The target was a BTB domain-containing protein from Mollusca.

Target sequence: MSELHKIRDGRIKLDIGGHQFTTSLTSLTRDPASMLSAMFSGRHDLKTEADGSYFIDRDGTHFRYILNYLRDGMIKEGTLPLNDNLWRELLTEAEYYQLNDLTEYLSSLLYSKSTPEGDTFV

Starting minibinder sequence: PSIKEKLRRRRNFKNFSEAFDFIYELALEDDDDDDDGGGRVSASEFAEYFRAFQEVLREEEEEQ

Predicted starting complex, target first:
């Protein structure tokens, strides 16, 4: 018997710009067209850091929203703050990871909410 | 030549999996370091290559 035969139970450790996340392979591959799905369901193993994590050089400050989207398959109603700066940052990350449905959702929010409250259109 | 240029010249990939096999081979040629038998491409490198491929596809669609 081989000690390496033991399954990692499908858990993946991510290091997003210094922010640590642990999630399931199932969540990461939920969107088959995404970068994360290609990364973890491809035929080639990727290098890990010494602690077994996969490092991605991106801002991880808001990555929990990306993960929750993947875990739930949607943005649950009421879970995304009404904050267009946050939405712009998430849109950038959603595009980076090729999460097309999330990108469309965030774009729709930004377009419909771009009118400022009593400010000019500049 | 950039990865984007190499991908642009070798187009006709059916999907990213085929493109990644090509990119992975390029990574081996550029960096024939002695990796310890683990993967030879980091997650950061993979992300870079994935995005380069997507941009090449997007550019081809706009030029057609």
């Amino acid at each position: 018997m081989s000690e390496l035969h033991k399954i990692r139970d499908g858990r993946i450790k991510l290091d997003i710009g210094g922010h640590q996340f642990t999630t399931s392979l199932t969540s990461l591959t939920r969107d088959p067209a995404s970068m994360l799905s290609a990364m973890f369901s491809g035929r080639h193993d990727l290098k890990t850091e010494a602690d077994g994590s996969y490092f991605i050089d991106r801002d991880g400050t808001h990555f929990r929203y990306i993960l929750n989207y993947l875990r739930d398959g949607m943005i649950k109603e009421g879970t995304l703050p009404l904050n267009d700066n946050l939405w712009r940052e998430l849109l950038t990350e959603a595009e980076y990871y090729q999460l097309n449905d999330l990108t469309e959702y965030l774009s729709s929010l930004l377009y419909s909410k771009s009118t400022p409250e009593g400010d000019t259109f500049v | 030549p950039s990865i984007k240029e190499k991908l642009r010249r070798r187009r006709n990939f059916k999907n990213f999996s085929e493109a990644f096999d090509f990119i992975y081979e390029l990574a081996l040629e550029d960096d024939d370091d002695d990796d310890d038998g683990g993967g030879r491409v980091s997650a950061s490198e993979f992300a870079e290559y994935f995005r380069a491929f997507q941009e090449v596809l997007r550019e081809e669609e706009e030029e057609q």

All structures and changes in binding reported here were predicted, not measured.

The first candidate combined the binder mutations Phe20→Tyr, Ser42→Met and Arg51→Ile, and its predicted binding improved. In helix 2, Phe20 had rested against target His44, whereas Tyr20 met target Ala38 and hydrogen-bonded to the backbone of Pro32. Met42, in the loop, lay against target Lys47, and Ile51, in helix 3, kept arginine's contacts with target Met35 and Tyr96. The added hydroxyl and the more hydrophobic side chain at 51 were both plausible contributors. This candidate became the parent sequence.

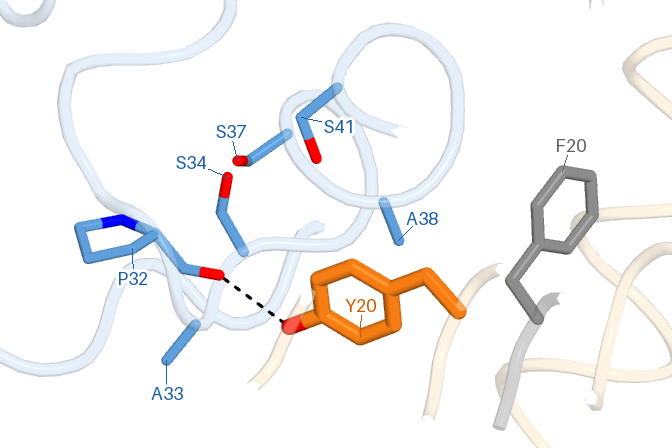
Phe20→Tyr near target Pro32 and Ala38, with the old binder overlaid on the new pose (old side chain gray, new one orange, target residues blue). Only one of the repeated predictions is pictured each time, with dashes for its possible hydrogen bonds; the description keeps to bonds found in a majority of the models.

Incorporating Ala43→Leu into helix 3 was predicted to reduce affinity. Alanine had touched target Met39, and leucine also reached Leu46, Tyr54 and Ile56. More contact was no advantage, perhaps because the site had little room for a branched side chain. The parent sequence was retained.

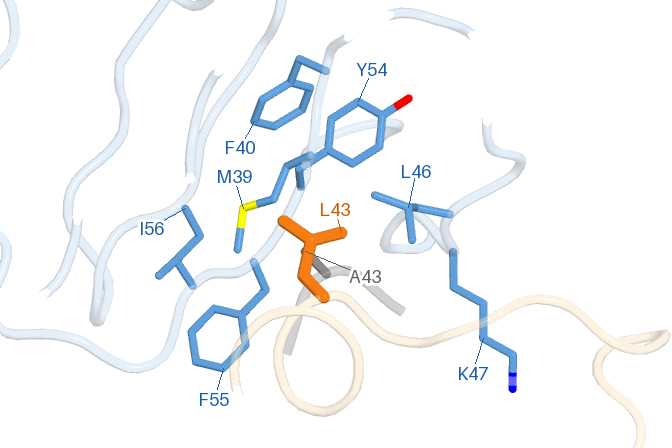
Ala43→Leu among target Met39, Leu46, Tyr54 and Ile56.

With Ala47→Leu, predicted affinity fell sharply. Alanine had sat against target Met35, but the mutant could not be placed reliably on the target. Helix 3 probably approached too closely here to admit leucine, and alanine was kept.

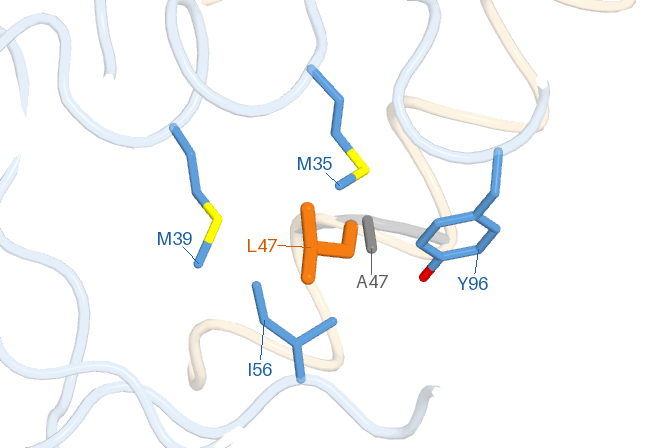
Ala47→Leu near target Met35, Met39, Ile56 and Tyr96.

As far as predicted binding went, Met42→Gln was neutral. Both side chains lay against target Lys47, suggesting that this loop position did not need to be hydrophobic. The parent sequence stood.

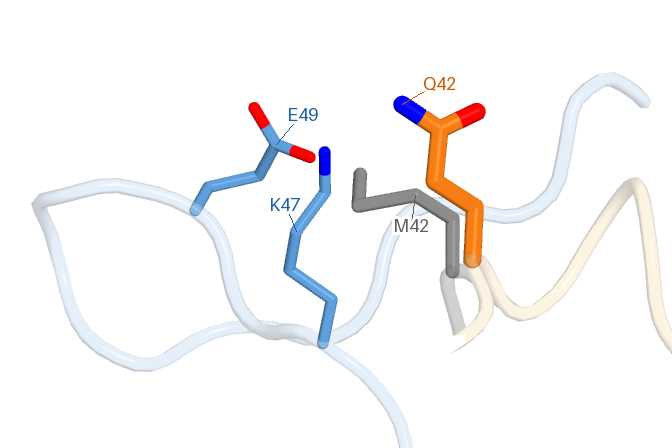
Met42→Gln beside target Lys47 and Glu49.

After Val41→Trp, Phe50→Ser and Ile51→Lys, predicted binding was greatly reduced, and no dependable pose emerged. Val41 had contacted target Leu46 and the backbone of Lys47, Phe50 had covered target Ser34, Met35, Ala38 and Gln98, and Ile51 had met target Met35 and Tyr96. Crowding in the loop or the loss of nonpolar surface on helix 3 could have been responsible. The candidate was dropped.

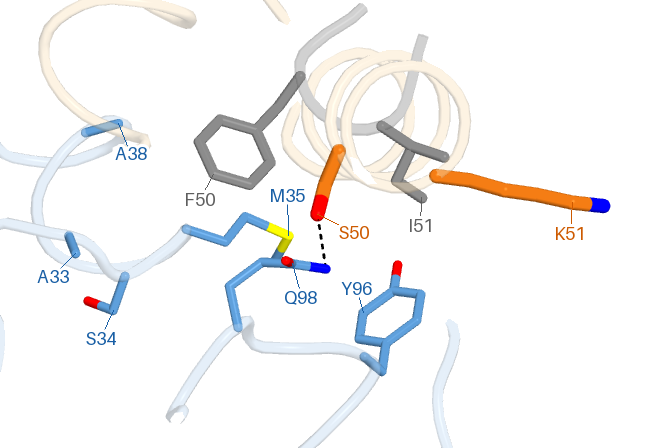
Phe50→Ser and Ile51→Lys near target Met35, Ala38, Tyr96 and Gln98.

Introducing Glu25→Leu, Ser44→Ala and Phe46→Ile was expected to lower affinity substantially. Leucine could not reproduce the salt bridge from Glu25 to target Arg43 or its hydrogen bond to His44. Phe46 had spanned target Ala38, Met39 and Leu46, while isoleucine reached only Met39. Ala44 gained contact with target Phe55, including a backbone hydrogen bond, but the binder as a whole shifted. None of these mutations was kept.

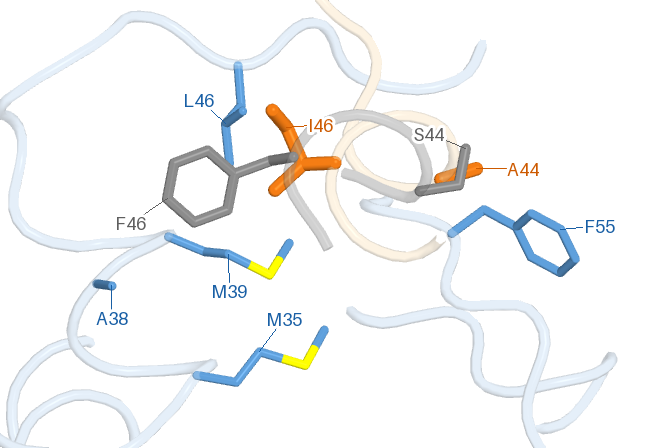
Phe46→Ile and Ser44→Ala near target Ala38, Met39, Leu46 and Phe55.

With the reversion Met42→Ser, predicted affinity stayed about level, and the parent sequence was unchanged. Serine only grazed target Leu46 and Lys47, so methionine's contact with Lys47 appeared dispensable. The first candidate's gain therefore probably came from Tyr20, Ile51 or both.

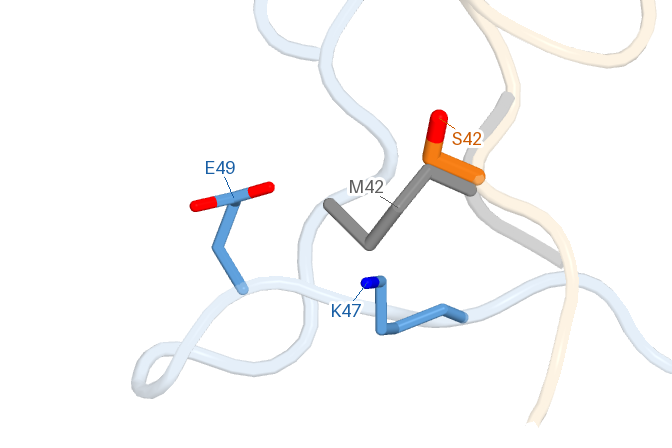
Met42→Ser beside target Lys47 and Glu49.

For modelled binding, Tyr24→Glu in helix 2 was detrimental. Tyrosine had lain against target His44 and Leu46 and hydrogen-bonded to the backbone of Asp45. Glutamate made no lasting contact, and binder Phe16 and Tyr20 lost their hold on target Pro32. The tyrosine seemed to anchor this helix, and it was retained.

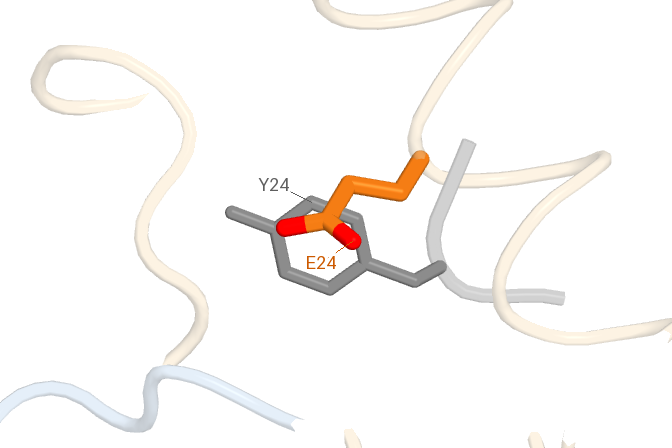
Tyr24→Glu with the old binder overlaid on the new pose and no target residue near enough to be drawn.

Predicted binding after Glu25→Gln, Phe46→Ile and Gln54→Thr was much weaker. Gln25 lost the links to target Arg43 and His44, Ile46 again reached only target Met39, and the shorter Thr54 scarcely met target Gln98, which glutamine had contacted. The pose shifted once more, casting suspicion on positions 25 and 46 without separating them. The candidate was set aside.

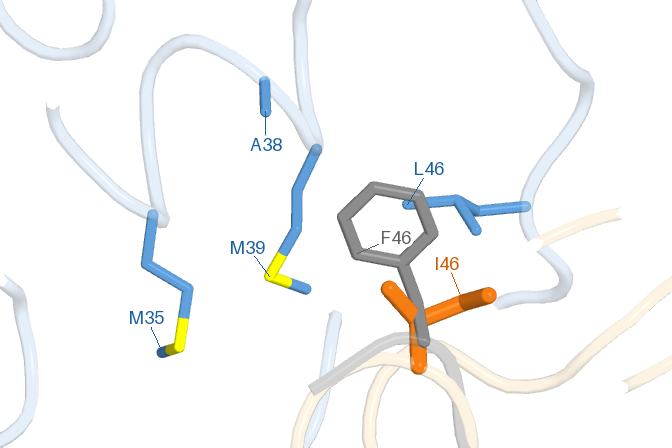
Phe46→Ile near target Met35, Ala38, Met39 and Leu46.

Incorporating Arg40→Gln into the loop was predicted to leave affinity essentially unaltered. Glutamine preserved the contact with target Lys47 and added a hydrogen bond to the backbone of Asp45. A positive charge seemed unnecessary in this setting, but the parent sequence kept arginine.

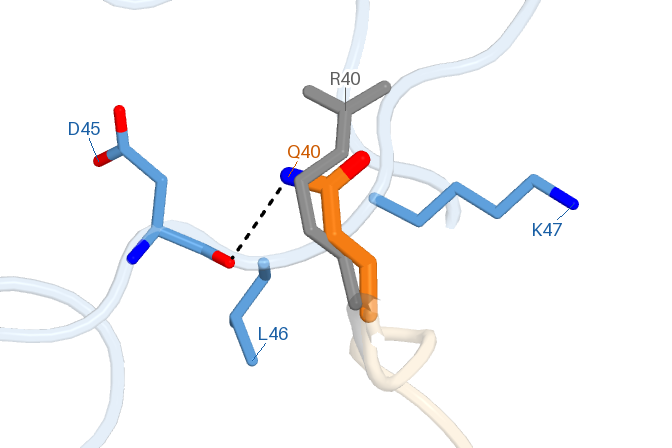
Arg40→Gln beside target Asp45, Leu46 and Lys47.

With Val41→Ile, Met42→Ser and Ser44→Asp, predicted affinity went up. Ile41 kept the backbone hydrogen bond to target Lys47 but lost valine's contact with Leu46. Ser44 had only brushed target Phe55, whereas Asp44 fitted against Ile56 and Asp57 and hydrogen-bonded to the latter's backbone. Binder Arg40 also gained a salt bridge to target Asp45. Since Ser42 alone had been neutral, the benefit probably arose at 41 or 44. This became the parent sequence.

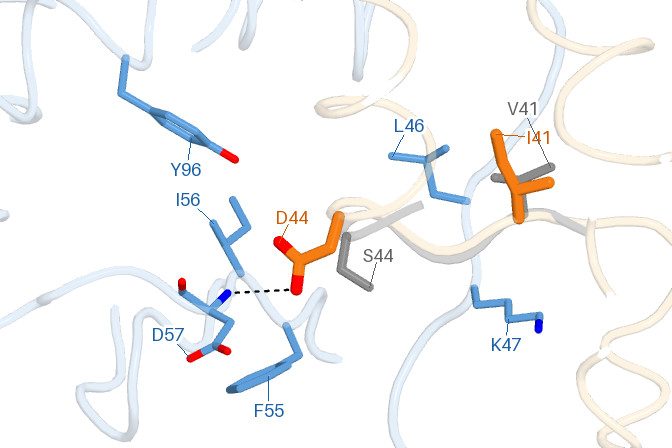
Ser44→Asp and Val41→Ile near target Leu46, Lys47, Ile56 and Asp57.

In terms of predicted binding, the combination of Arg40→Gln, Ala43→Val and Asp44→Asn was unfavorable. Gln40 gave up the salt bridge to target Asp45, while Asn44 kept aspartate's contacts and added a hydrogen bond to the backbone of target Phe55. Val43 reached the same target residues as leucine had, consistent with crowding, although its effect was not isolated. The candidate was discarded.

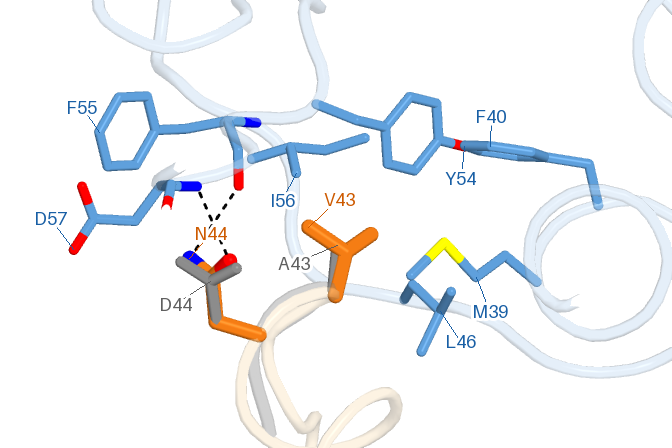
Ala43→Val and Asp44→Asn near target Met39, Tyr54, Phe55, Ile56 and Asp57.

Binding after Asp31→Ala was predicted to improve. This loop aspartate had formed a salt bridge with target Lys47, whereas alanine had no persistent partner. Binder Asp21 gained a hydrogen bond to the backbone of target Arg43, but the contacts did not clearly explain the result. Ala31 entered the parent sequence.

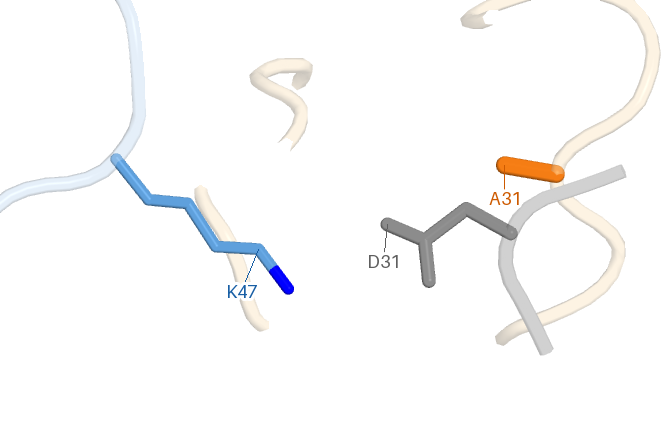
Asp31→Ala near target Lys47.

Introducing Arg40→Asp, Ile41→Asp and Phe50→Glu was predicted to reduce affinity severely, and the binder found no credible placement. The mutations put acidic residues where Arg40 had paired with target Asp45, Ile41 had bonded to the backbone of target Lys47, and Phe50 had covered target Met35 and Ala38. Charge repulsion and the cost of burying a carboxylate were plausible causes. The parent sequence stood.

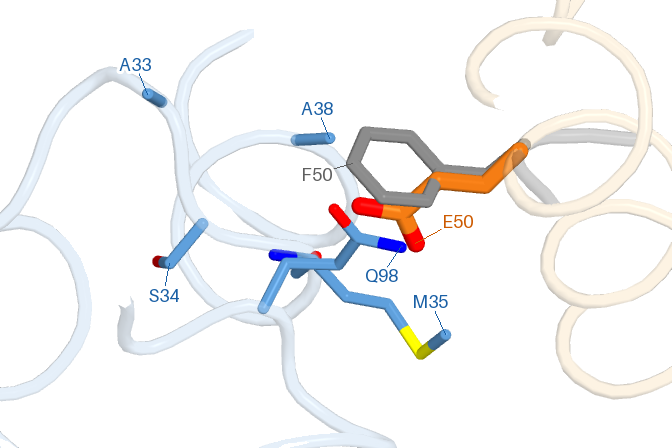
Phe50→Glu near target Ser34, Met35, Ala38 and Gln98, with the variant overlaid on the earlier design's pose.

With Asp21→Ser, Glu25→Asp and Phe46→Ala, computed affinity dropped steeply. Ser21 lost the salt bridge and hydrogen bond to target Arg43, Asp25 lost the hydrogen bond to target His44, and Ala46 hardly reached target Met39 and Leu46. Each replacement was apparently too short to do its predecessor's work, and none was carried forward.

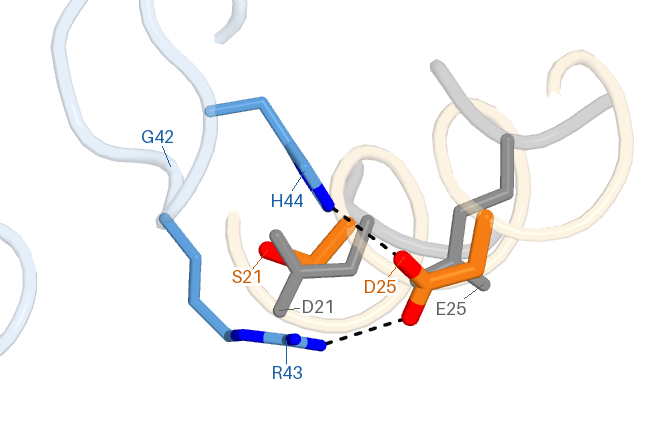
Asp21→Ser and Glu25→Asp beside target Gly42, Arg43 and His44.

As far as predicted binding went, Tyr20→Glu, Tyr24→Phe and Ser42→Thr together were strongly detrimental. Glu20 still touched target Ala38 but lost the hydrogen bond to Pro32. Phe24, lacking a hydroxyl, lost the bond to target Asp45 and contacted only His44. Thr42 met target Lys47 from a position that had proved tolerant, so the tyrosine replacements were the likelier cause. The candidate was dropped.

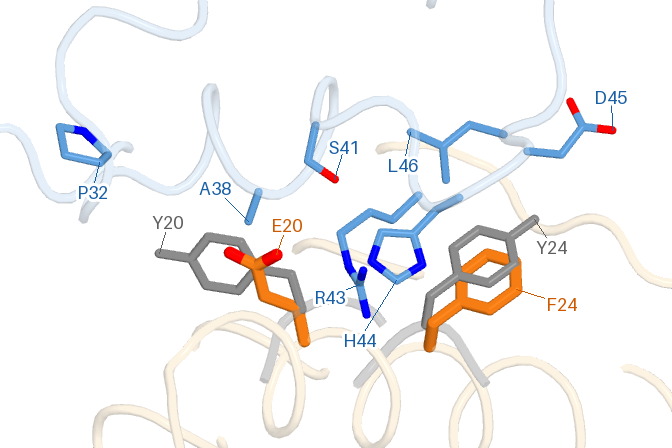
Tyr20→Glu and Tyr24→Phe near target Pro32, Ala38, His44 and Asp45.

After Phe16→Met, Glu25→Leu and Phe50→Leu, predicted binding was reduced. Phe16, in helix 2, had rested on target Pro32 and Ala33, while methionine only skimmed Pro32. Leu25 lost contact with target His44. Leu50 still covered target Met35 and Ala38 and made a backbone hydrogen bond to Gln98, but no longer reached Ser34. Flexible or smaller side chains may have covered these surfaces less well than rings, and the parent sequence was retained.

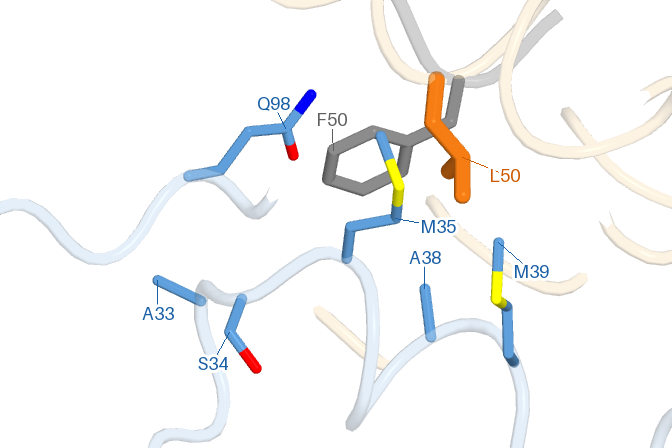
Phe50→Leu near target Ser34, Met35, Ala38 and Gln98.

The best design thus carried Phe20→Tyr, Asp31→Ala, Val41→Ile, Ser44→Asp and Arg51→Ile. It was predicted to bind far better than the starting sequence, with a confidently modelled interface.

Final sequence: PSIKEKLRRRRNFKNFSEAYDFIYELALEDADDDDDGGGRISADEFAEYFIAFQEVLREEEEEQ

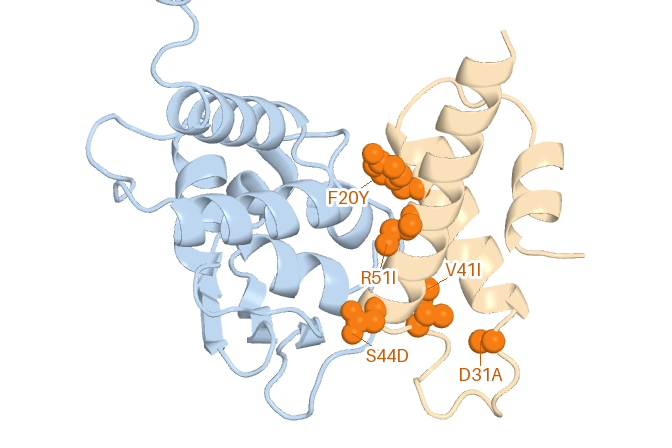
The final complex, with the target pale blue, the binder pale orange and side chains that differ from the start as orange spheres.

Overall, the predictions favored a helix 3 that covered target Met35, Ala38, Met39, Leu46 and Tyr96 with Phe46, Phe50 and Ile51, kept small alanines at 43 and 47, and placed Asp44 by the backbone of target Asp57. In helix 2, they favored Phe16 against target Pro32 and Ala33, tyrosines at 20 and 24 hydrogen-bonding to the target backbone, and Asp21 and Glu25 facing target Arg43 and His44. The binder loop was best served by Arg40 near target Asp45, Ile41 alongside target Lys47, and alanine rather than aspartate at 31, while position 42 was permissive. Although many positions were tested only in combination, the predictions argued against added bulk at 43 and 47, replacement of the interface aromatics or Glu25, and acidic residues at 40, 41 and 50.